The binder, a nanobody, covers a patch of the target where a loop, an acidic strand region and a greasy helix end meet. The target is a polymerase beta nucleotidyltransferase domain-containing protein from Campylobacterota, and domains of this family typically use clustered acidic residues to hold catalytic metal ions. Every structure and every binding outcome described here is computed; none has been measured in an experiment.

Target sequence: MRLQRSEIDIIKSTLHEIIDDAKIFLFGSRTDDTKKGGDIDLFVQTRKSITLKDELKILSRMELRGIGRKIDLIIQTPQTPPQKLFETILKEGILL
Starting nanobody, the first baseline: EVQLVESGGGLVQAGGSLRLSCVASGIDNIFILMAWYRQPPGNERDWVATISRFGTDYADSVKGRFTVSRDNAKNTLYLQMNSLEPEDTATYYCWDFLYRIWGQGTLVTVSS

Computed backbone of the complex, before any changes:
């Protein structure tokens, strides 16, 4: 994992402004040693319905608050269909 | 706005092959995590295959027969289906986990 404490704080506070029940997992940072750790991969679980507008607002605020790296944000809501990668993220990801 | 449009469905004889496409349109986007699902007549929508930057994965019922792939330059997800059997009859859907949207579906009918 290649996150600074300040980045973690921005991610958590910004997500919780819009998704107050968010459980936030960091994943994917150890999958390819040949690439620079450029992207931040976040998996968020919530019981709320989240619009694309909400998601874009979250990403925009993170950028304005100092996250300079691209964030890939995958949100699991009650409407999200199941798939095996989520099990892996929940077992091996880092709860923020 | 982002839309997913599946195509390539149709009627095919058992043992045959078919390739489905799912084209994303509306914005410049990178597919990070996408999947194919299928809904057999009168049944629930079942997971078929997933592709991400971590690789590919398949439901046991299609492993070895189906291959998921993508062409990021064309914003297109593919499902190559080989050795088709009547139980593969379903409406096939693609799903984008980043944008949380479904396509409209494409019907695959496999005759005996």

Numbering runs sequentially along each chain as shown. On the target, the patch includes the loop residues F27 and G28, the acidic strand residues D41 and D72 with I74 beside them, the loop from T80 to Q83, and K84, L85 and F86 at a helix end. L52 and E55 lie on another helix, next to the loop residue I50.

In the starting model, the binder's CDR1 places I32 on target D72 and L33 on I74 and L85. In CDR2, R53 pairs with D41 and D72, F54 packs on F27 and G28, and D57 pairs with K84. In CDR3, F97 packs on T80, Q83 and F86, Y99 on L52, and R100 reaches I50 and E55. Framework residues Y37, W47 and W102 cover the P81 to K84 stretch, helped by W95 of CDR3.

## L33→Q

L33 is a CDR1 residue whose side chain packs on target I74 and L85. The replacement keeps a similar length but adds a polar amide. By the model, this design is less likely to bind, and the baseline stays. The complex has no dependable predicted placement, so Q33's contacts cannot be read. A likely reason is that a polar group is poorly matched to two greasy target residues.

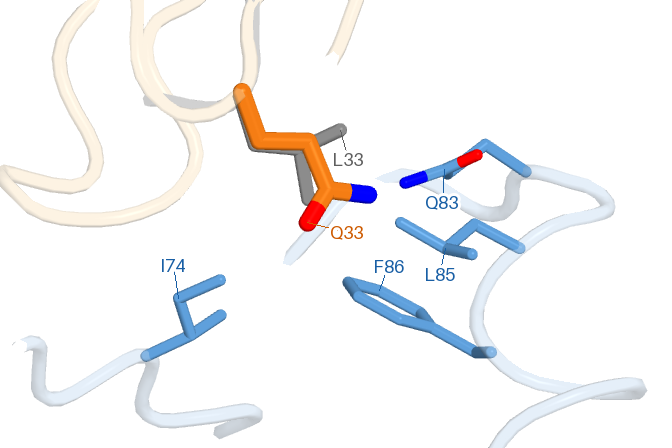
Close-up of L33→Q laid onto the earlier design's pose, with target residues I74, Q83, L85 and F86; the old side chain is gray, the new one orange and the target blue. Each close-up shows one of several predicted models, with close polar atoms joined by dashes; the text goes by what most predictions agree on, which may be fewer bonds.

## L33→V

The same binder position, still packing on target I74 and L85, now receives a shorter side chain that remains hydrophobic. The design is expected to be a weaker binder than the baseline, which is kept. Again the model gives no trustworthy arrangement from which to read contacts. Valine's smaller size may leave this greasy spot less well filled.

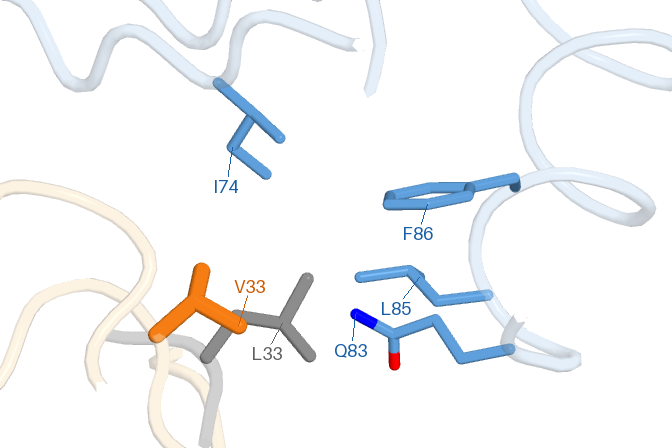
Close-up of L33→V, with target residues I74, Q83, L85 and F86.

## R100→G

R100 sits late in CDR3. Its side chain forms a salt bridge with target E55, hydrogen-bonds to the backbone of I50 and packs on I50. Glycine has no side chain to do any of this. By the model, the design is less likely to bind, so R100 stays. No reliable pose emerges, but the loss of the positive charge facing E55 is a plausible cause.

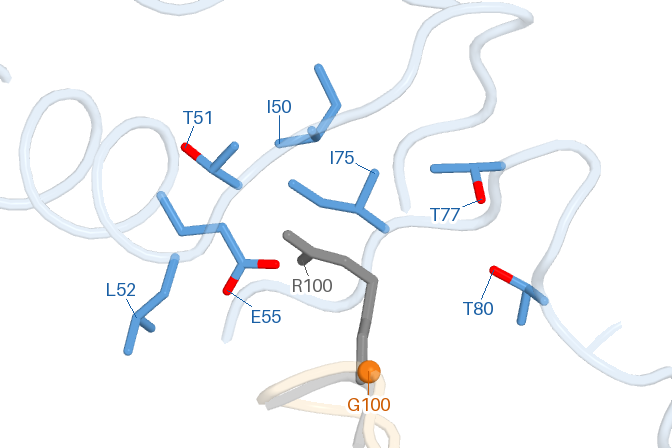
Close-up of R100→G, with target residues I50, T51, L52, E55, I75, T77 and T80.

## R53→K

In CDR2, R53 forms salt bridges with target D41 and D72. Lysine keeps the positive charge on a different, slimmer side chain. This design is expected to be a far stronger binder and becomes the baseline, carrying K53 forward. K53 pairs with D39 as well as D41 and D72, while R100 no longer packs on I50. Reaching a third acid may help, though charge alone does not explain so large a gain.

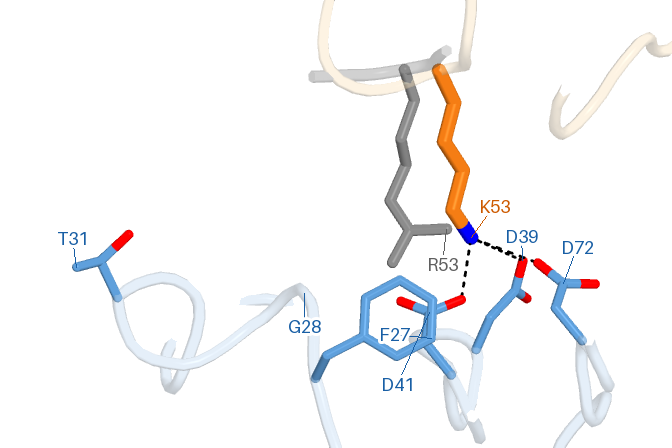
Close-up of R53→K, with target residues F27, G28, T31, D39, D41 and D72.

## F54→L

Next to K53, F54 lays its ring on target F27 and G28. Leucine is also hydrophobic, but smaller and not aromatic. The design is less likely to bind, by the model, and F54 is retained. L54 turns up against target L85 instead, leaving F27 and G28. Binder K63 also moves out of range of K84, a like charge, yet that relief does not make up the difference. The lost aromatic contact with F27 probably matters more.

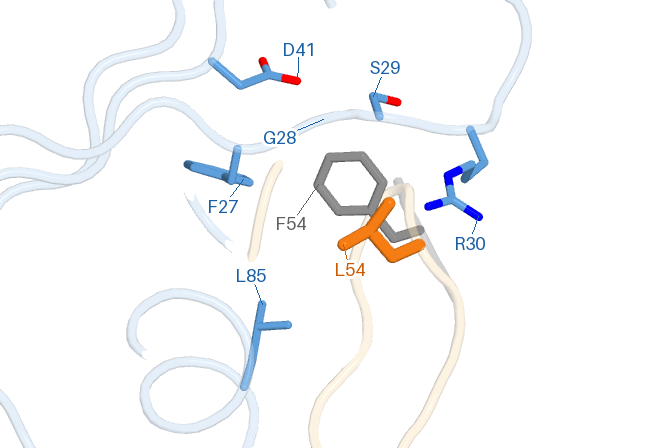
Close-up of F54→L, with target residues F27, G28, S29, R30, D41 and L85.

## T50→N

T50, at the start of CDR2, hydrogen-bonds to target Q83 and packs on it. Asparagine is polar too, with a bulkier amide in place of the hydroxyl. The model expects a weaker binder, so the baseline is unchanged. N50 still packs on Q83 but no longer hydrogen-bonds to it, and binder I32 gains a contact with I74. Losing the polar link to Q83 is the simplest explanation.

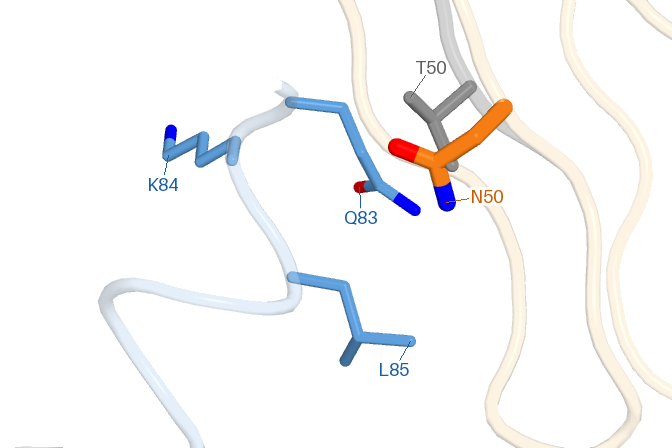
Close-up of T50→N, with target residues Q83, K84 and L85.

## R100→Q

In the current baseline, R100 holds its salt bridge with target E55 and its hydrogen bond to the backbone of I50. Glutamine stays polar but carries no charge. This design is far less likely to bind, by the model, and R100 remains. Q100 only grazes T80, with neither of the earlier interactions left. An uncharged side chain cannot replace the ion pair with E55, which probably accounts for much of the loss.

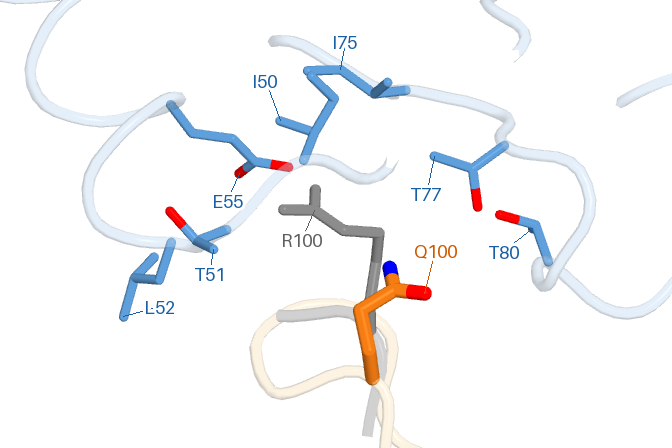
Close-up of R100→Q, with target residues I50, T51, L52, E55, I75, T77 and T80.

## D57→S

Toward the end of CDR2, D57 packs on target K84 and forms a salt bridge with it. Serine is smaller and neutral. The design is expected to be a weaker binder, and the baseline keeps D57. S57 makes only a marginal contact with K84. Both the packing and the charge pairing are gone, and this design alone cannot say which matters.

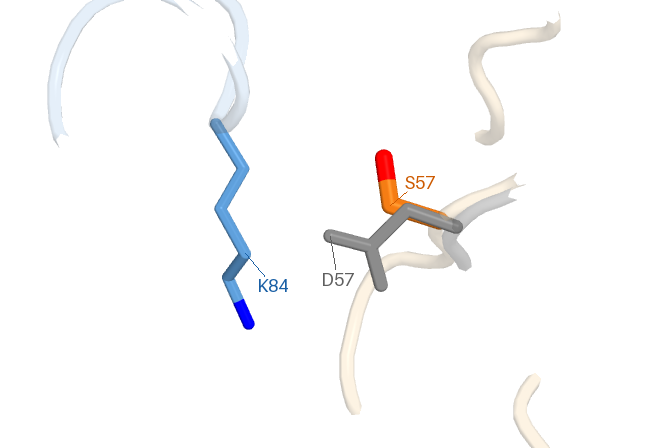
Close-up of D57→S, with target residue K84.

## L33→V beside K53

This design repeats the valine replacement, now in the baseline that carries K53. L33 packs on target I74 and L85, as before. By the model, the result is far less likely to bind, and L33 stays. V33 has a readable pose this time and touches the same two residues, so the contact list does not explain the drop. Valine's smaller greasy surface is a possible reason.

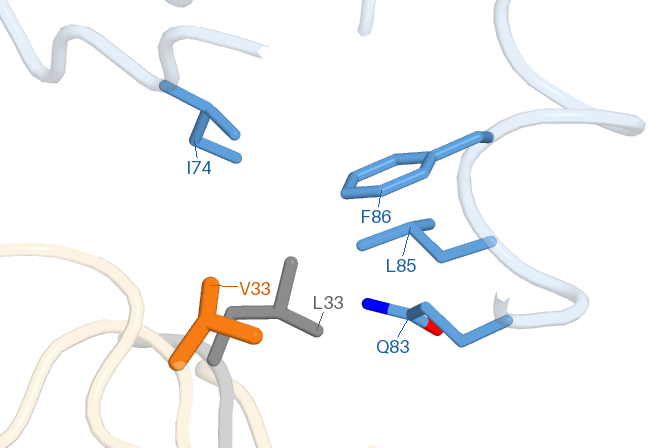
Close-up of L33→V in the K53 baseline, with target residues I74, Q83, L85 and F86.

## L33→M

Methionine at the same CDR1 position is hydrophobic, flexible and about as large as leucine. The old side chain's partners are again target I74 and L85. The model sees essentially no change, so the baseline is kept as it is. M33 packs on the same pair, which fits a site that accepts a greasy side chain of sufficient size.

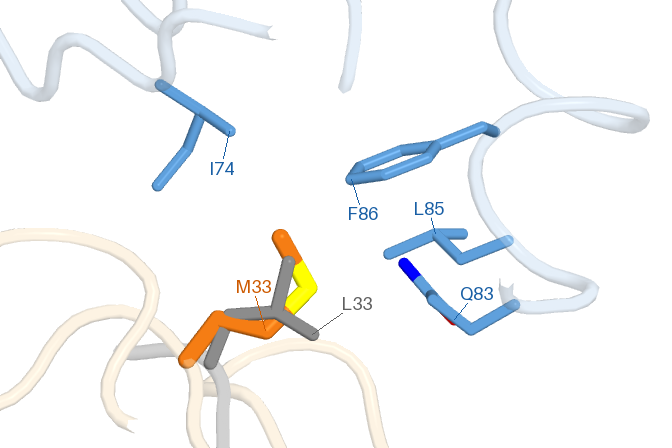
Close-up of L33→M, with target residues I74, Q83, L85 and F86.

## Y58→F

Y58 follows D57 in CDR2 and makes only a fleeting contact with target K84. Phenylalanine removes the hydroxyl but keeps the ring. Predicted binding is about level with the baseline, which is not replaced. F58 has no lasting contact with the target. With so little interaction there to begin with, little is lost.

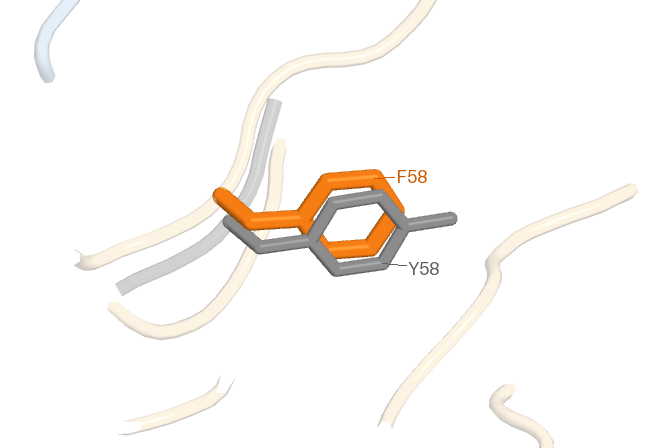
Close-up of Y58→F, where no target residue is close enough to be drawn.

## I32→M

I32, in CDR1, packs on target D72. Methionine exchanges a branched hydrophobic side chain for a longer, more flexible one. The design is expected to bind about as well as the baseline, and I32 stays. M32 keeps D72 and adds I74, but the extra contact brings no clear predicted benefit. The two side chains are similar in greasiness, which may be why they score alike.

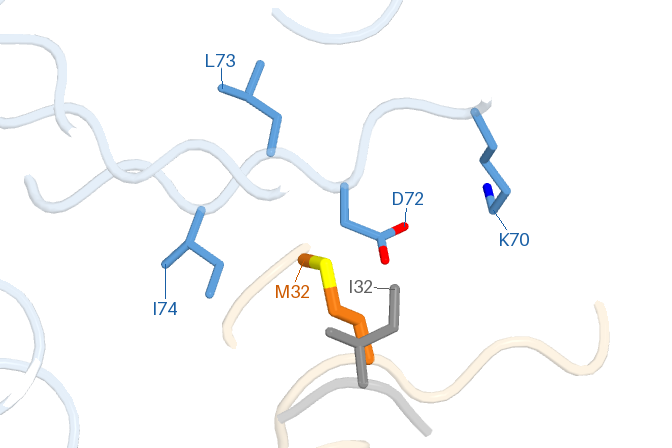
Close-up of I32→M, with target residues K70, D72, L73 and I74.

## D57→P

D57 still packs on target K84 and forms its salt bridge. Proline is uncharged and rigid. The model rates this design roughly equal to the baseline, which keeps D57. P57 continues to pack on K84 without the charge pairing; nearby, binder F54 gains L85 while L33 loses it. Set beside D57→S, this suggests that packing on K84 may count for more than the salt bridge.

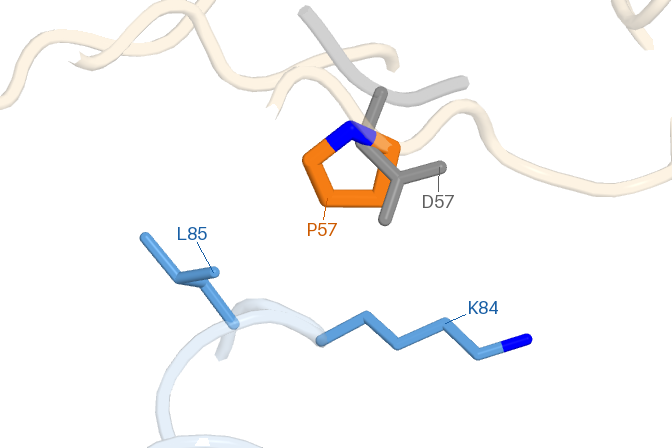
Close-up of D57→P, with target residues K84 and L85.

## Y58→I

Y58, with its slight contact to target K84, is now replaced by a branched aliphatic residue that has no ring at all. Again there is no meaningful predicted difference, and the baseline stands. I58 makes no stable target contact. The position appears to lie at the margin of the interface, where side-chain identity has little influence.

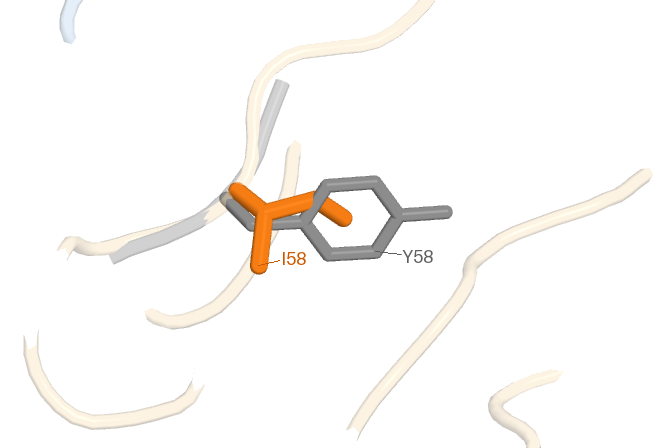
Close-up of Y58→I, where no target residue is close enough to be drawn.

## F54→W

F54 packs on target F27 and G28. Tryptophan is a larger aromatic that can also hydrogen-bond. The design is more likely to bind, by the model, and becomes the baseline with K53 and W54 together. W54 packs on F27, D41, I74 and L85 and hydrogen-bonds to D41, though G28 drops out. Its greater aromatic surface and added polar contact plausibly explain the gain.

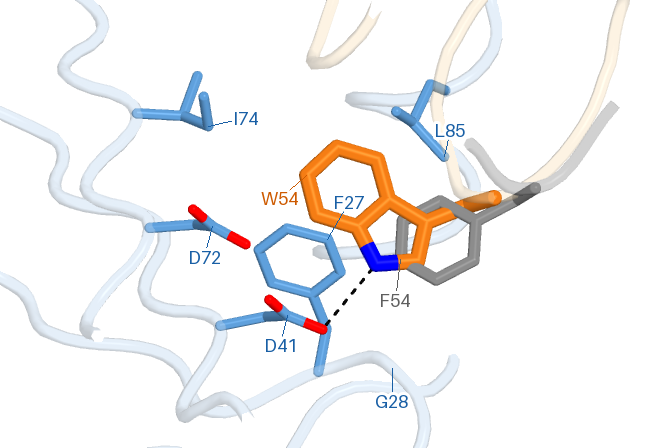
Close-up of F54→W, with target residues F27, G28, D41, D72, I74 and L85.

## T50→I

T50 hydrogen-bonds to target Q83. Isoleucine is similarly branched but larger and wholly nonpolar. This design is expected to be a far weaker binder, so T50 is kept. I50 packs on Q83 and L85, but binder Y37 loses its hydrogen bond to the backbone of P81, W54 leaves L85 and D57 leaves K84. The missing hydrogen bond to Q83 is a likely contributor, as it was with asparagine.

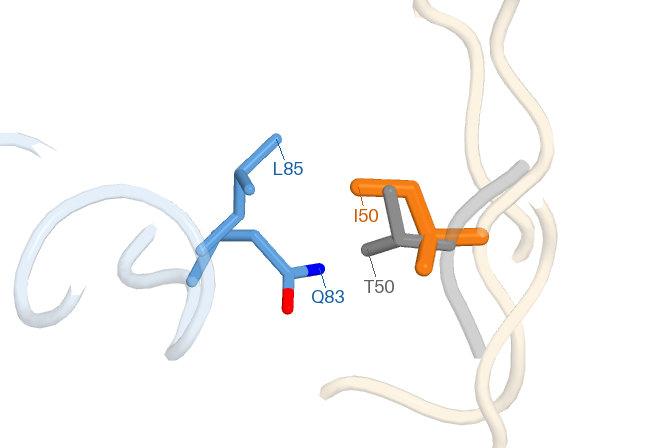
Close-up of T50→I, with target residues Q83 and L85.

## K53→Y

K53 forms salt bridges with target D39, D41 and D72 and packs on D72. Tyrosine offers an aromatic ring and a hydroxyl but no positive charge. By the model, the design is far less likely to bind, and K53 stays. No dependable pose is available for Y53. A neutral side chain facing three acids gives up the charge pairing, which probably weighs heavily.

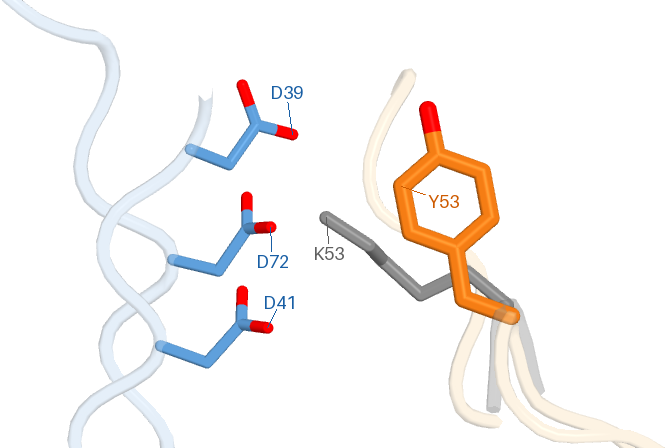
Close-up of K53→Y laid onto the earlier design's pose, with target residues D39, D41 and D72.

## F97→Y

In CDR3, F97 packs on target T80, P81, Q83 and F86. Tyrosine keeps the ring and adds a hydroxyl. The design is expected to be a stronger binder and becomes the baseline, now with K53, W54 and Y97. Y97 hydrogen-bonds to E55 and to the backbone of I75, and packs on I74. Elsewhere L33 trades I74 and L85 for Q83, W54 gains D72, and K53 loses D41 and comes near K70, a like charge. The new polar contacts are a plausible source of the gain.

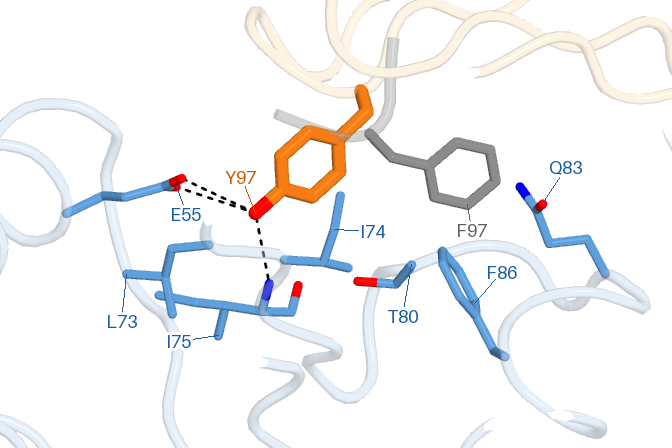
Close-up of F97→Y, with target residues E55, L73, I74, I75, T80, Q83 and F86.

## K53→D

K53 now packs on and forms a salt bridge with target D72, with K70 close by. Aspartate reverses its charge. The design is far less likely to bind, by the model, and the baseline is unchanged. D53 has no steady target contact and the whole pose shifts: binder L33, A35 and W47 move onto P81, while L33 leaves Q83 and F86 and Y37 loses its hydrogen bond to the P81 backbone. Repulsion between D53 and the target's acids is a likely cause.

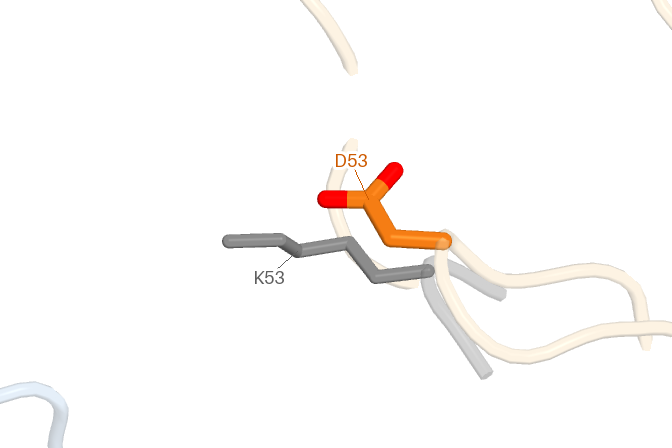
Close-up of K53→D, with the old binder laid onto the new pose and no target residue close enough to be drawn.

## What this target wants from a binder

The best design overall carries R53→K, F54→W and F97→Y, and the model expects it to be a far stronger binder than the starting nanobody.

Best design: EVQLVESGGGLVQAGGSLRLSCVASGIDNIFILMAWYRQPPGNERDWVATISKWGTDYADSVKGRFTVSRDNAKNTLYLQMNSLEPEDTATYYCWDYLYRIWGQGTLVTVSS

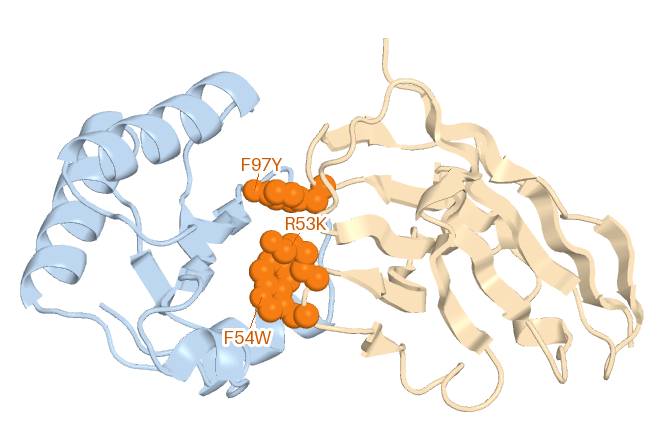
The whole final complex, with the target pale blue, the binder pale orange and the side chains that differ from the start shown as orange spheres.

The predictions favor a positive charge at binder position 53, facing the target's acids, with lysine preferred to arginine; neutral tyrosine and acidic aspartate both fare far worse. Position 54 favors a large aromatic that covers F27 and reaches D41, and leucine falls short. At position 97, a ring with a hydroxyl does better than a plain ring, near E55 and I75.

Position 100 favors arginine opposite E55, since neither glycine nor glutamine holds up. Position 50 favors threonine, whose hydrogen bond to Q83 is missing with both asparagine and isoleucine. Position 33 favors a greasy side chain the size of leucine or methionine, not shorter valine or polar glutamine. Position 57 seems to need something that packs on K84, whether or not it is charged.

Position 58 tolerates change, and position 32 accepts either isoleucine or methionine. Y37, W47, W95, Y99 and W102 also line the modelled interface, but none was varied, so their importance remains open. What the predictions advise against is removing positive charge near the acidic strands, trimming the aromatic at 54, or breaking the polar links to Q83 and E55.